# Designing an antibody Fv against a ribosomal subunit interface protein

Our target was a bacterial ribosomal subunit interface protein, possibly just one domain of it: MKIVYYLKNLKNLPQGVVDFIKRKSKKLEKIEEKEGEGILEIELRKDKETKEKSGIYKVKVIFDTPKRTANIIWGFGKNFYQAINDAFKKLYRSLRR

The starting Fv, with each chain numbered sequentially, was: VH: QVQLQESGPGLVAPSQSLSITCTVSGFSFEFFTANWVRQPPGKGLEWLGMIKFFKTPKYNSALKSRLSISKDNSKSQVFLKMNSLHTDDTARYYCARRAGIERIYWGQGTTLTVSS VL: DIVLTQSPASLSASVGETVTITCRASGNVYNKLAWYQQKQGKSPQLLVYSASTLEDGVPSRFSGSGSGTQYSLKINSLQPEDFGSYYCQHRYRFPLTFGGGTKLEIK

Predicted starting complex, target first:
């Protein structure tokens, strides 16, 4: 599985966040066995805290294989770990349909 | 920047074949996903098919028997081929793609006229 | 194949009005629905994806809504630059069909 990262309003991507994404994406390997090699695109954003007091960390996840249409999922949280967890929870739910 | 440019024959006789080329620049072609869409004069958009990073094409069900979509990574080109042309195939043909997550890019389109 | 039925086919409205365009799918598309704007003589441009997510750079007067088989595009406070044609497209499963379009004319 190929994982591609995009950063918006960020200078770098901490290794701990990368490791967490890789761990959360592990179950996608079972889908790849059936559907072929996939691409997982991850966009990480941190919005400025101006008007909202809740989560300002956003993660967009796009998972695609040769056999399916791409799934585009947004996750949100007060940090990237919460946003990533939210995004992958929603992604796995969408893949069961 | 990512740019798409369609090129094709312009005018073709019925029963012949069409080949349209979409030339891509400004992005890594390995991850390129392209859609082909056409629009007859004064009518709506019709999805023809797509090709993904994996070179596995998908087609419009009604046109599948006449369509072939392929890509050449070394030339950064995507090809649309259509056989057994009818006058109803007269349309503007677009290639469109997503550059990663950021946005969908459309070419300006190229017009095909099928006429005797 | 999933068929998308757009309504109305055409619509006239004045600047400042609010308009709603609908898209009905013949089967559930699970919010994998996009809206495009096409101005005369131009290529289509993405407005909304995933039923309700605005593409970057799209004015906030545009909004998408719906779920299941029923989806809508709403344009608040219509501007002169908003006239043109609007198309829905589903991206749930192949083929990725378009709706028939809605032509929006400014009075």
């Amino acid at each position: 599985m190929k994982i591609v990262y995009y950063l918006k309003n960020l200078k770098n991507l901490p290794q701990g966040v990368v490791d967490f994404i890789k761990r959360k994406s592990k179950k996608l390997e079972k889908i790849e066995e059936k559907e072929g090699e996939g691409i997982l695109e991850i966009e990480l954003r941190k919005d400025k805290e101006t008007k909202e007091k809740s989560g300002i960390y956003k993660v967009k996840v796009i998972f695609d294989t040769p056999k399916r249409t791409a799934n585009i999922i947004w996750g949100f949280g007060k940090n990237f770990y919460q946003a990533i967890n939210d995004a992958f929870k929603k992604l796995y739910r969408s893949l069961r349909r | 920047q990512v740019q798409l440019q369609e090129s094709g024959p312009g005018l073709v006789a019925p029963s012949q074949s069409l080949s349209i080329t979409c030339t891509v620049s400004g992005f890594s072609f390995e991850f390129f996903t392209a859609n082909w869409v056409r629009q007859p004069p004064g009518k709506g958009l019709e999805w023809l098919g797509m090709i993904k990073f994996f070179k596995t094409p998908k087609y419009n069900s009604a046109l599948k028997s006449r369509l072939s979509i392929s890509k050449d990574n070394s030339k950064s080109q995507v090809f649309l081929k259509m056989n057994s042309l009818h006058t109803d195939d007269t349309a503007r043909y677009y290639c469109a793609r997503r550059a990663g997550i950021e946005r969908i890019y459309w070419g300006q389109g190229t017009t095909l006229t099928v006429s005797s | 194949d999933i068929v998308l039925t757009q309504s109305p086919a055409s619509l006239s409205a004045s600047v400042g009005e609010t308009v709603t365009i609908t898209c009905r799918a013949s089967g559930n598309v699970y919010n994998k629905l996009a809206w495009y704007q096409q101005k005369q003589g131009k290529s289509p441009q993405l407005l909304v994806y995933s039923a309700s997510t605005l593409e970057d750079g799209v004015p906030s007067r545009f909004s998408g809504s719906g779920s299941g088989t029923q989806y809508s595009l709403k344009i608040n406070s219509l501007q002169p630059e908003d006239f043109g044609s609007y198309y829905c497209q589903h991206r749930y499963r192949f083929p990725l069909t378009f709706g028939g379009g809605t032509k929006l004319e400014i009075k």

All structures and binding effects here came from computation, not experiment.

## Candidate 1

We began on the heavy chain, with tryptophan in place of Phe53 and histidine in place of Lys58. The pair was computed to be strongly favorable and was carried forward. Lys58 had only brushed target Pro66, whereas histidine hydrogen-bonded to its backbone, and heavy Lys52 and Thr56 gained packing against the same loop. Position 53 made no consistent contact with either ring. A closer fit to the loop may explain the gain, though neither edit was tested alone.

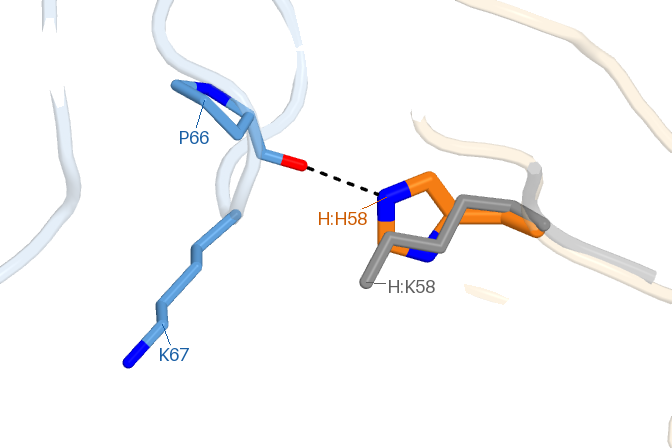
Histidine (orange) in place of heavy Lys58 (gray), beside target Pro66 and Lys67 (blue). Dashes in these pictures mark polar contacts in a single prediction; the text follows the consensus of the predictions, so the two can differ.

## Candidate 2

Next came leucine in place of heavy Ile101, histidine in place of light Arg91 and asparagine in place of light Arg93. Against the best design so far, this was computed to be unfavorable. Leucine kept most of isoleucine's packing but missed target Lys60, and light Asp56 lost a salt bridge to target Lys8. Both edited light positions touched target Thr69 as before, so the cause remained unclear.

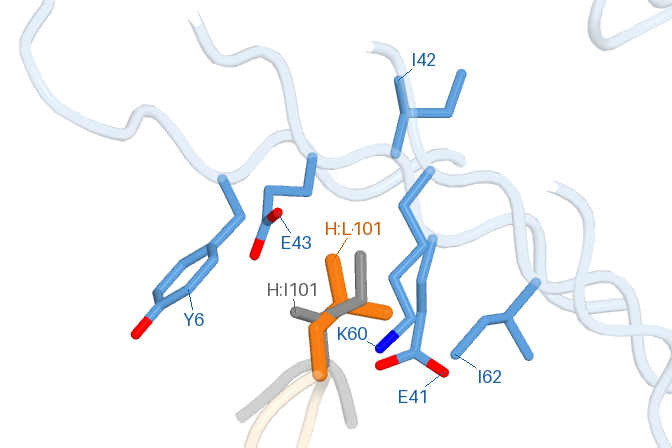
Leucine in place of heavy Ile101, among target Tyr6, Glu41, Lys60 and Ile62.

## Candidate 3

Aspartate in place of heavy Phe31, leucine in place of heavy Lys52 and glutamine in place of light Leu96 were computed to be highly unfavorable. No reliable complex emerged, so we could reason only from what was removed. Phe31 had rested on target Lys2, Val4 and Ile39, while Lys52 had paired with target Asp64 and hydrogen-bonded to the nearby backbone. Leucine's side chain could supply neither polar interaction.

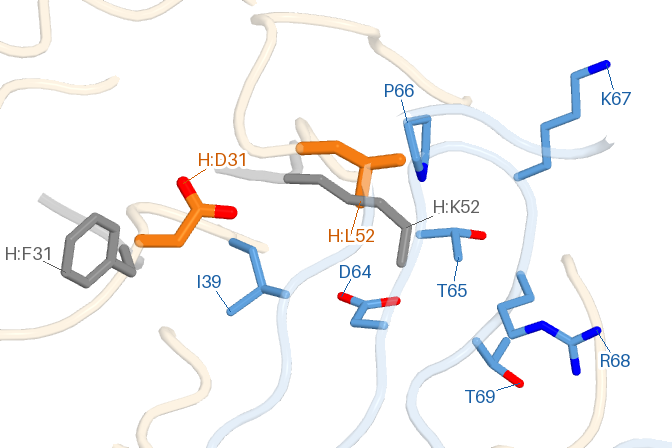
Leucine in place of heavy Lys52 and aspartate in place of heavy Phe31, overlaid on the earlier pose near target Asp64 and Ile39.

## Candidate 4

What about glutamate in place of both heavy Gly100 and light Tyr30? The computed effect was unfavorable. Light Glu30 traded aromatic packing on target Arg97 for a salt bridge, and heavy Glu100 merely grazed target Tyr6. Heavy Glu102 gained packing, but heavy Phe31 lost target Val4 and heavy Lys52 stopped packing against target Thr65, which may have outweighed the gains.

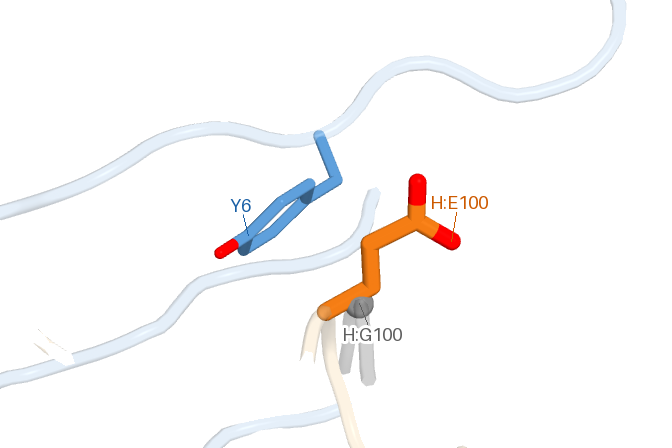
Glutamate in place of heavy Gly100, beside target Tyr6.

## Candidate 5

This candidate had valine in place of heavy Trp53, isoleucine in place of heavy Phe54 and tryptophan in place of light Tyr30, and was computed to be unfavorable. Phe54 had spanned target Glu37, Gly38, Ile39, Thr65 and Pro66; isoleucine reached only Ile39. Since Val53 gained contact with that residue and Trp30 still lay against target Arg97, the missing phenyl ring seemed the likeliest cost.

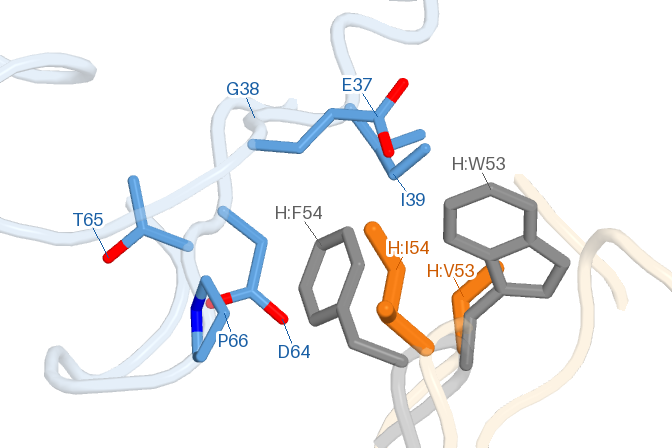
Isoleucine in place of heavy Phe54 and valine in place of heavy Trp53, near target Ile39, Thr65 and Pro66.

## Candidate 6

With valine in place of heavy Phe29, leucine in place of heavy His58 and alanine in place of light Tyr30, the computed result was strongly unfavorable. Val29 no longer reached target Tyr6, Ala30 fell short of target Arg97, and Leu58 could not hydrogen-bond to target Pro66. Heavy Phe54 also lost some packing, so the damage was probably shared.

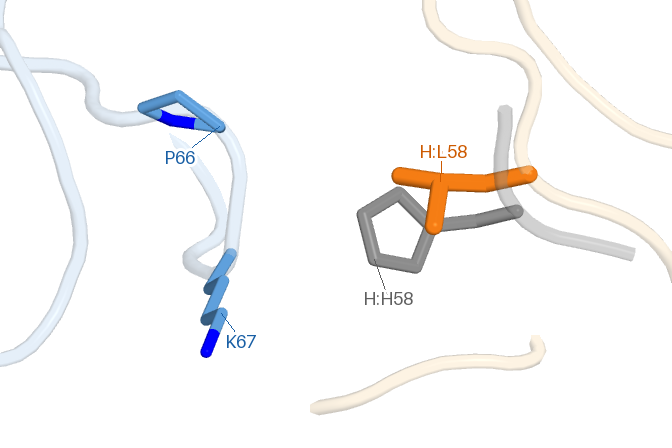
Leucine in place of heavy His58, beside target Pro66 and Lys67.

## Candidate 7

Then came tryptophan in place of both heavy Ile101 and heavy Glu102, with glutamate in place of light Leu96. The set was computed to be very unfavorable, and the Fv could not be placed with confidence. Ile101 had nestled against the target's strands, and Glu102 had formed salt bridges with target Arg45 and Lys60. Adjacent tryptophans plausibly crowded this surface while removing a useful charge.

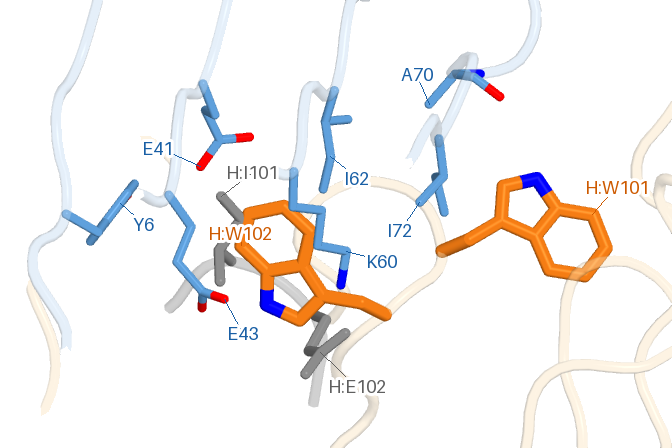
Tryptophans in place of heavy Ile101 and Glu102, overlaid on the earlier pose near target Tyr6, Lys60 and Ile62.

## Candidate 8

Glycine in place of heavy Arg98, together with lysine in place of light Ser50, was computed to be strongly unfavorable. The lysine did reach target Ile72, packing there and hydrogen-bonding to its backbone. But the salt bridge from Arg98 to target Glu41 vanished, and heavy Ile101 slipped off target Ile42 and Lys60. Perhaps the arginine had helped position its whole loop.

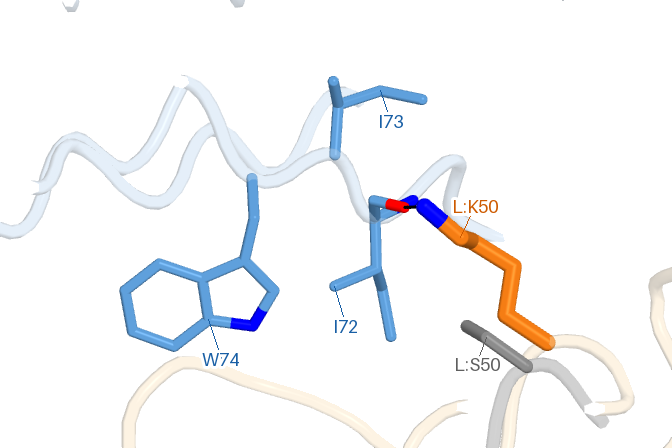
Lysine in place of light Ser50, beside target Ile72, Ile73 and Trp74.

## Candidate 9

Here we had glycine in place of heavy Trp53, isoleucine in place of light Lys32 and serine in place of light Phe94. The computed outcome was highly unfavorable. Ile32 exchanged a hydrogen bond to target Asn71 for packing on target Ile72, Ser94 lost target Arg68, and Gly53 scarcely met the target. The Fv shifted, and its new contacts apparently failed to offset losses that included heavy Lys52's packing on target Thr65 and Pro66.

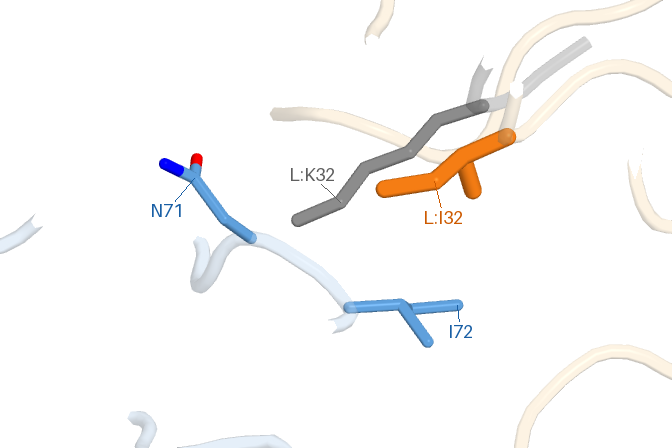
Isoleucine in place of light Lys32, near target Asn71 and Ile72, with the old binder overlaid on the new pose.

## Candidate 10

Tyrosine in place of heavy Glu102 and glutamine in place of light Leu96 were computed to be unfavorable. Light position 96 only skimmed target Thr69 either way. Tyrosine removed a likely repulsion from target Glu43, but gave up the salt bridges to target Arg45 and Lys60 for glancing contacts. On balance, the negative charge seemed worth having.

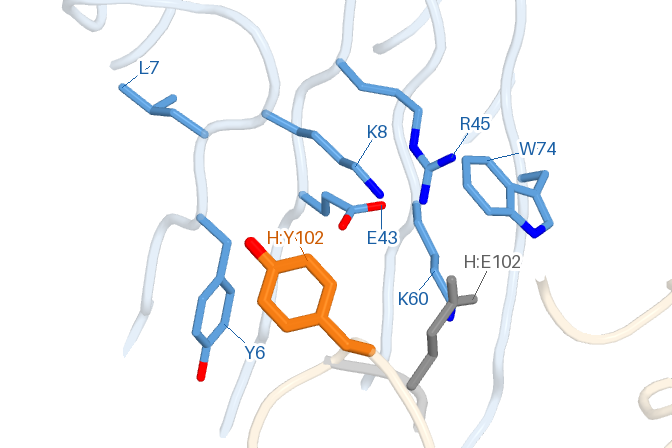
Tyrosine in place of heavy Glu102, near target Glu43, Arg45 and Lys60.

## Candidate 11

On the heavy chain, leucine in place of Phe31, arginine in place of Lys52 and lysine in place of Arg98 were computed to be strongly unfavorable. The salt bridges to target Asp64 and Glu41 survived, and Arg52 even added a hydrogen bond to the target's backbone. Leu31 lost target Lys2, and heavy Phe54 and Thr56 lost some packing, but these changes hardly explained so large a drop.

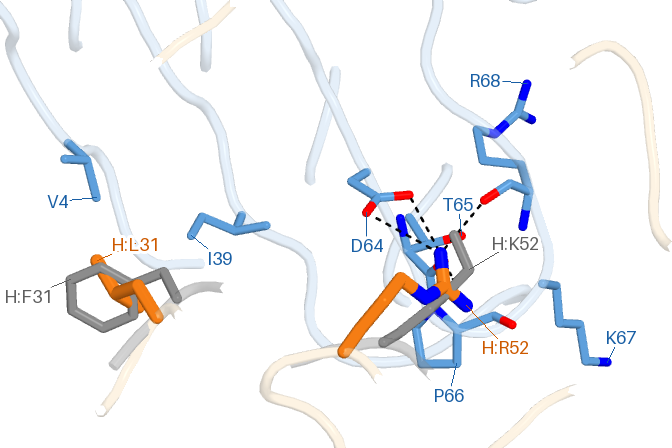
Arginine in place of heavy Lys52 and leucine in place of heavy Phe31, near target Val4, Ile39 and Asp64.

## Candidate 12

Again on the heavy chain, we had tyrosine in place of Phe29, phenylalanine in place of His58 and leucine in place of Ile101. This combination was computed to be favorable and became the best design so far. Tyr29 kept its ring against target Tyr6 and, now carrying a hydroxyl, hydrogen-bonded to that residue and target Glu41. Phe58 exchanged the bond to target Pro66 for packing on target Lys67.

Leu101 retained isoleucine's contacts, reached target Ile72 and made a backbone hydrogen bond to target Lys60. Light Lys32 also switched its hydrogen bonding from target Asn71 to target Ser94. The same leucine had appeared in the unfavorable candidate 2, so the accompanying edits evidently mattered.

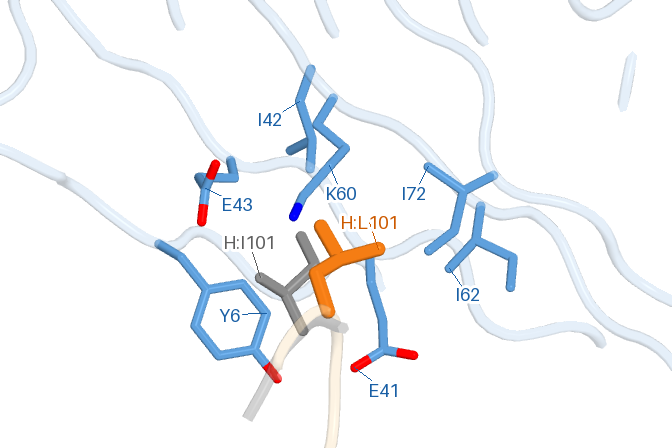
Leucine in place of heavy Ile101, among target Tyr6, Lys60, Ile62 and Ile72.

## Candidate 13

On that new background, serine in place of heavy Thr33, histidine in place of light Arg91 and asparagine in place of light Arg93 were computed to be very unfavorable. His91 kept a backbone hydrogen bond to target Thr69 but lost the one to target Asn71. Ser33 lost a faint contact with target Asp64, and heavy Phe58 left target Lys67. The light pair had now featured in two setbacks, though never alone.

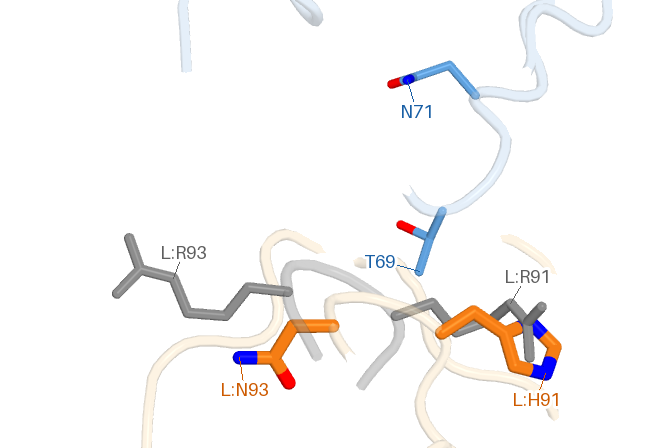
Histidine in place of light Arg91 and asparagine in place of light Arg93, near target Thr69 and Asn71.

## Candidate 14

Phenylalanine in place of heavy Tyr29, lysine in place of heavy Leu101 and leucine in place of light Phe94 gave a strongly unfavorable computed result. The modelled complex was too uncertain to read. The edits removed Tyr29's hydroxyl and the ring that had lain on target Arg68 and Thr69. Lysine may also have been a poor fit beside the target's hydrophobic Ile62 and positive Lys60.

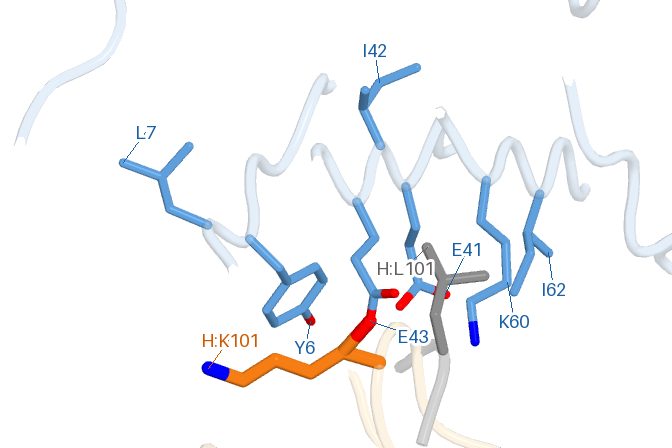
Lysine in place of heavy Leu101, with target Tyr6, Glu41, Lys60 and Ile62.

## Candidate 15

Glutamate in place of both heavy Gly100 and light Tyr30 returned, now on the updated design, and was computed to be highly unfavorable. Glu100 packed against target Tyr6, and Glu30 both packed and paired with target Arg97. Yet heavy Phe54, Phe58 and Leu101 lost contact with target Asp64, Lys67 and Glu41, respectively. As in candidate 4, local gains seemed to cost packing elsewhere.

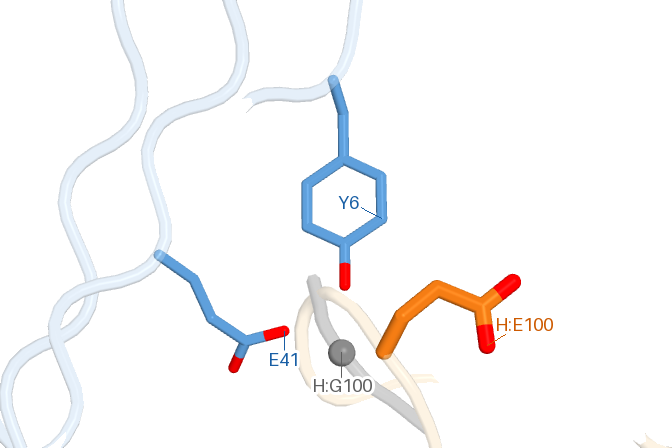
Glutamate in place of heavy Gly100, near target Tyr6 and Glu41.

## Candidate 16

Alanine in place of heavy Phe54, with proline in place of heavy Gly100, was computed to be unfavorable. Of phenylalanine's broad footprint, alanine retained only target Pro66. Pro100 settled on target Tyr6, but heavy Leu101 lost target Glu41 and Ile42, perhaps because proline constrained the loop.

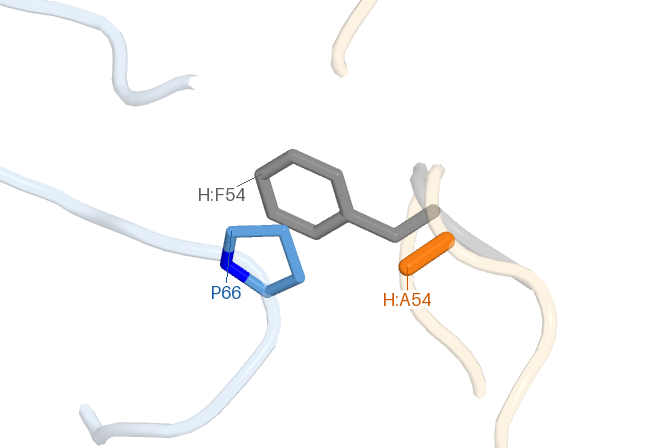
Alanine in place of heavy Phe54, beside target Pro66, with the old binder overlaid on the new pose.

## What the predictions favored

Candidate 12 was the best overall, computed to be far more favorable than the start. Its edits all lay in the heavy chain: tyrosine in place of Phe29, tryptophan in place of Phe53, phenylalanine in place of Lys58 and leucine in place of Ile101.

Its sequence was: VH: QVQLQESGPGLVAPSQSLSITCTVSGFSYEFFTANWVRQPPGKGLEWLGMIKWFKTPFYNSALKSRLSISKDNSKSQVFLKMNSLHTDDTARYYCARRAGLERIYWGQGTTLTVSS VL: DIVLTQSPASLSASVGETVTITCRASGNVYNKLAWYQQKQGKSPQLLVYSASTLEDGVPSRFSGSGSGTQYSLKINSLQPEDFGSYYCQHRYRFPLTFGGGTKLEIK

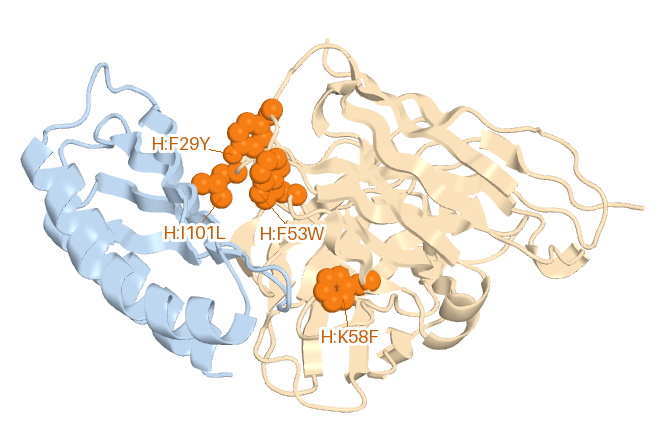
The final complex, with the target pale blue, the binder pale orange and the changed side chains as orange spheres.

So what did this target want? Because edits always came in groups, our answers were inferences. Along the target's strands, the predictions favored a branched hydrophobic residue at heavy 101, phenylalanine at heavy 31, and tyrosine at heavy 29 to hydrogen-bond with target Tyr6 and Glu41. Heavy Arg98 and Glu102 supplied complementary charges.

Around target Asp64 and the following loop, they favored lysine at heavy 52 and rings at heavy 53, 54 and 58 and light 94. Light Tyr30 covered target Arg97, light Lys32 offered hydrogen bonds, and the backbones of light Arg91 and Tyr92 held target Thr69.

The predictions went against candidates that shrank those rings, removed those charges, replaced heavy Gly100, or put tryptophan or lysine at heavy 101. A new salt bridge or hydrogen bond was seldom enough when established packing was lost along the way.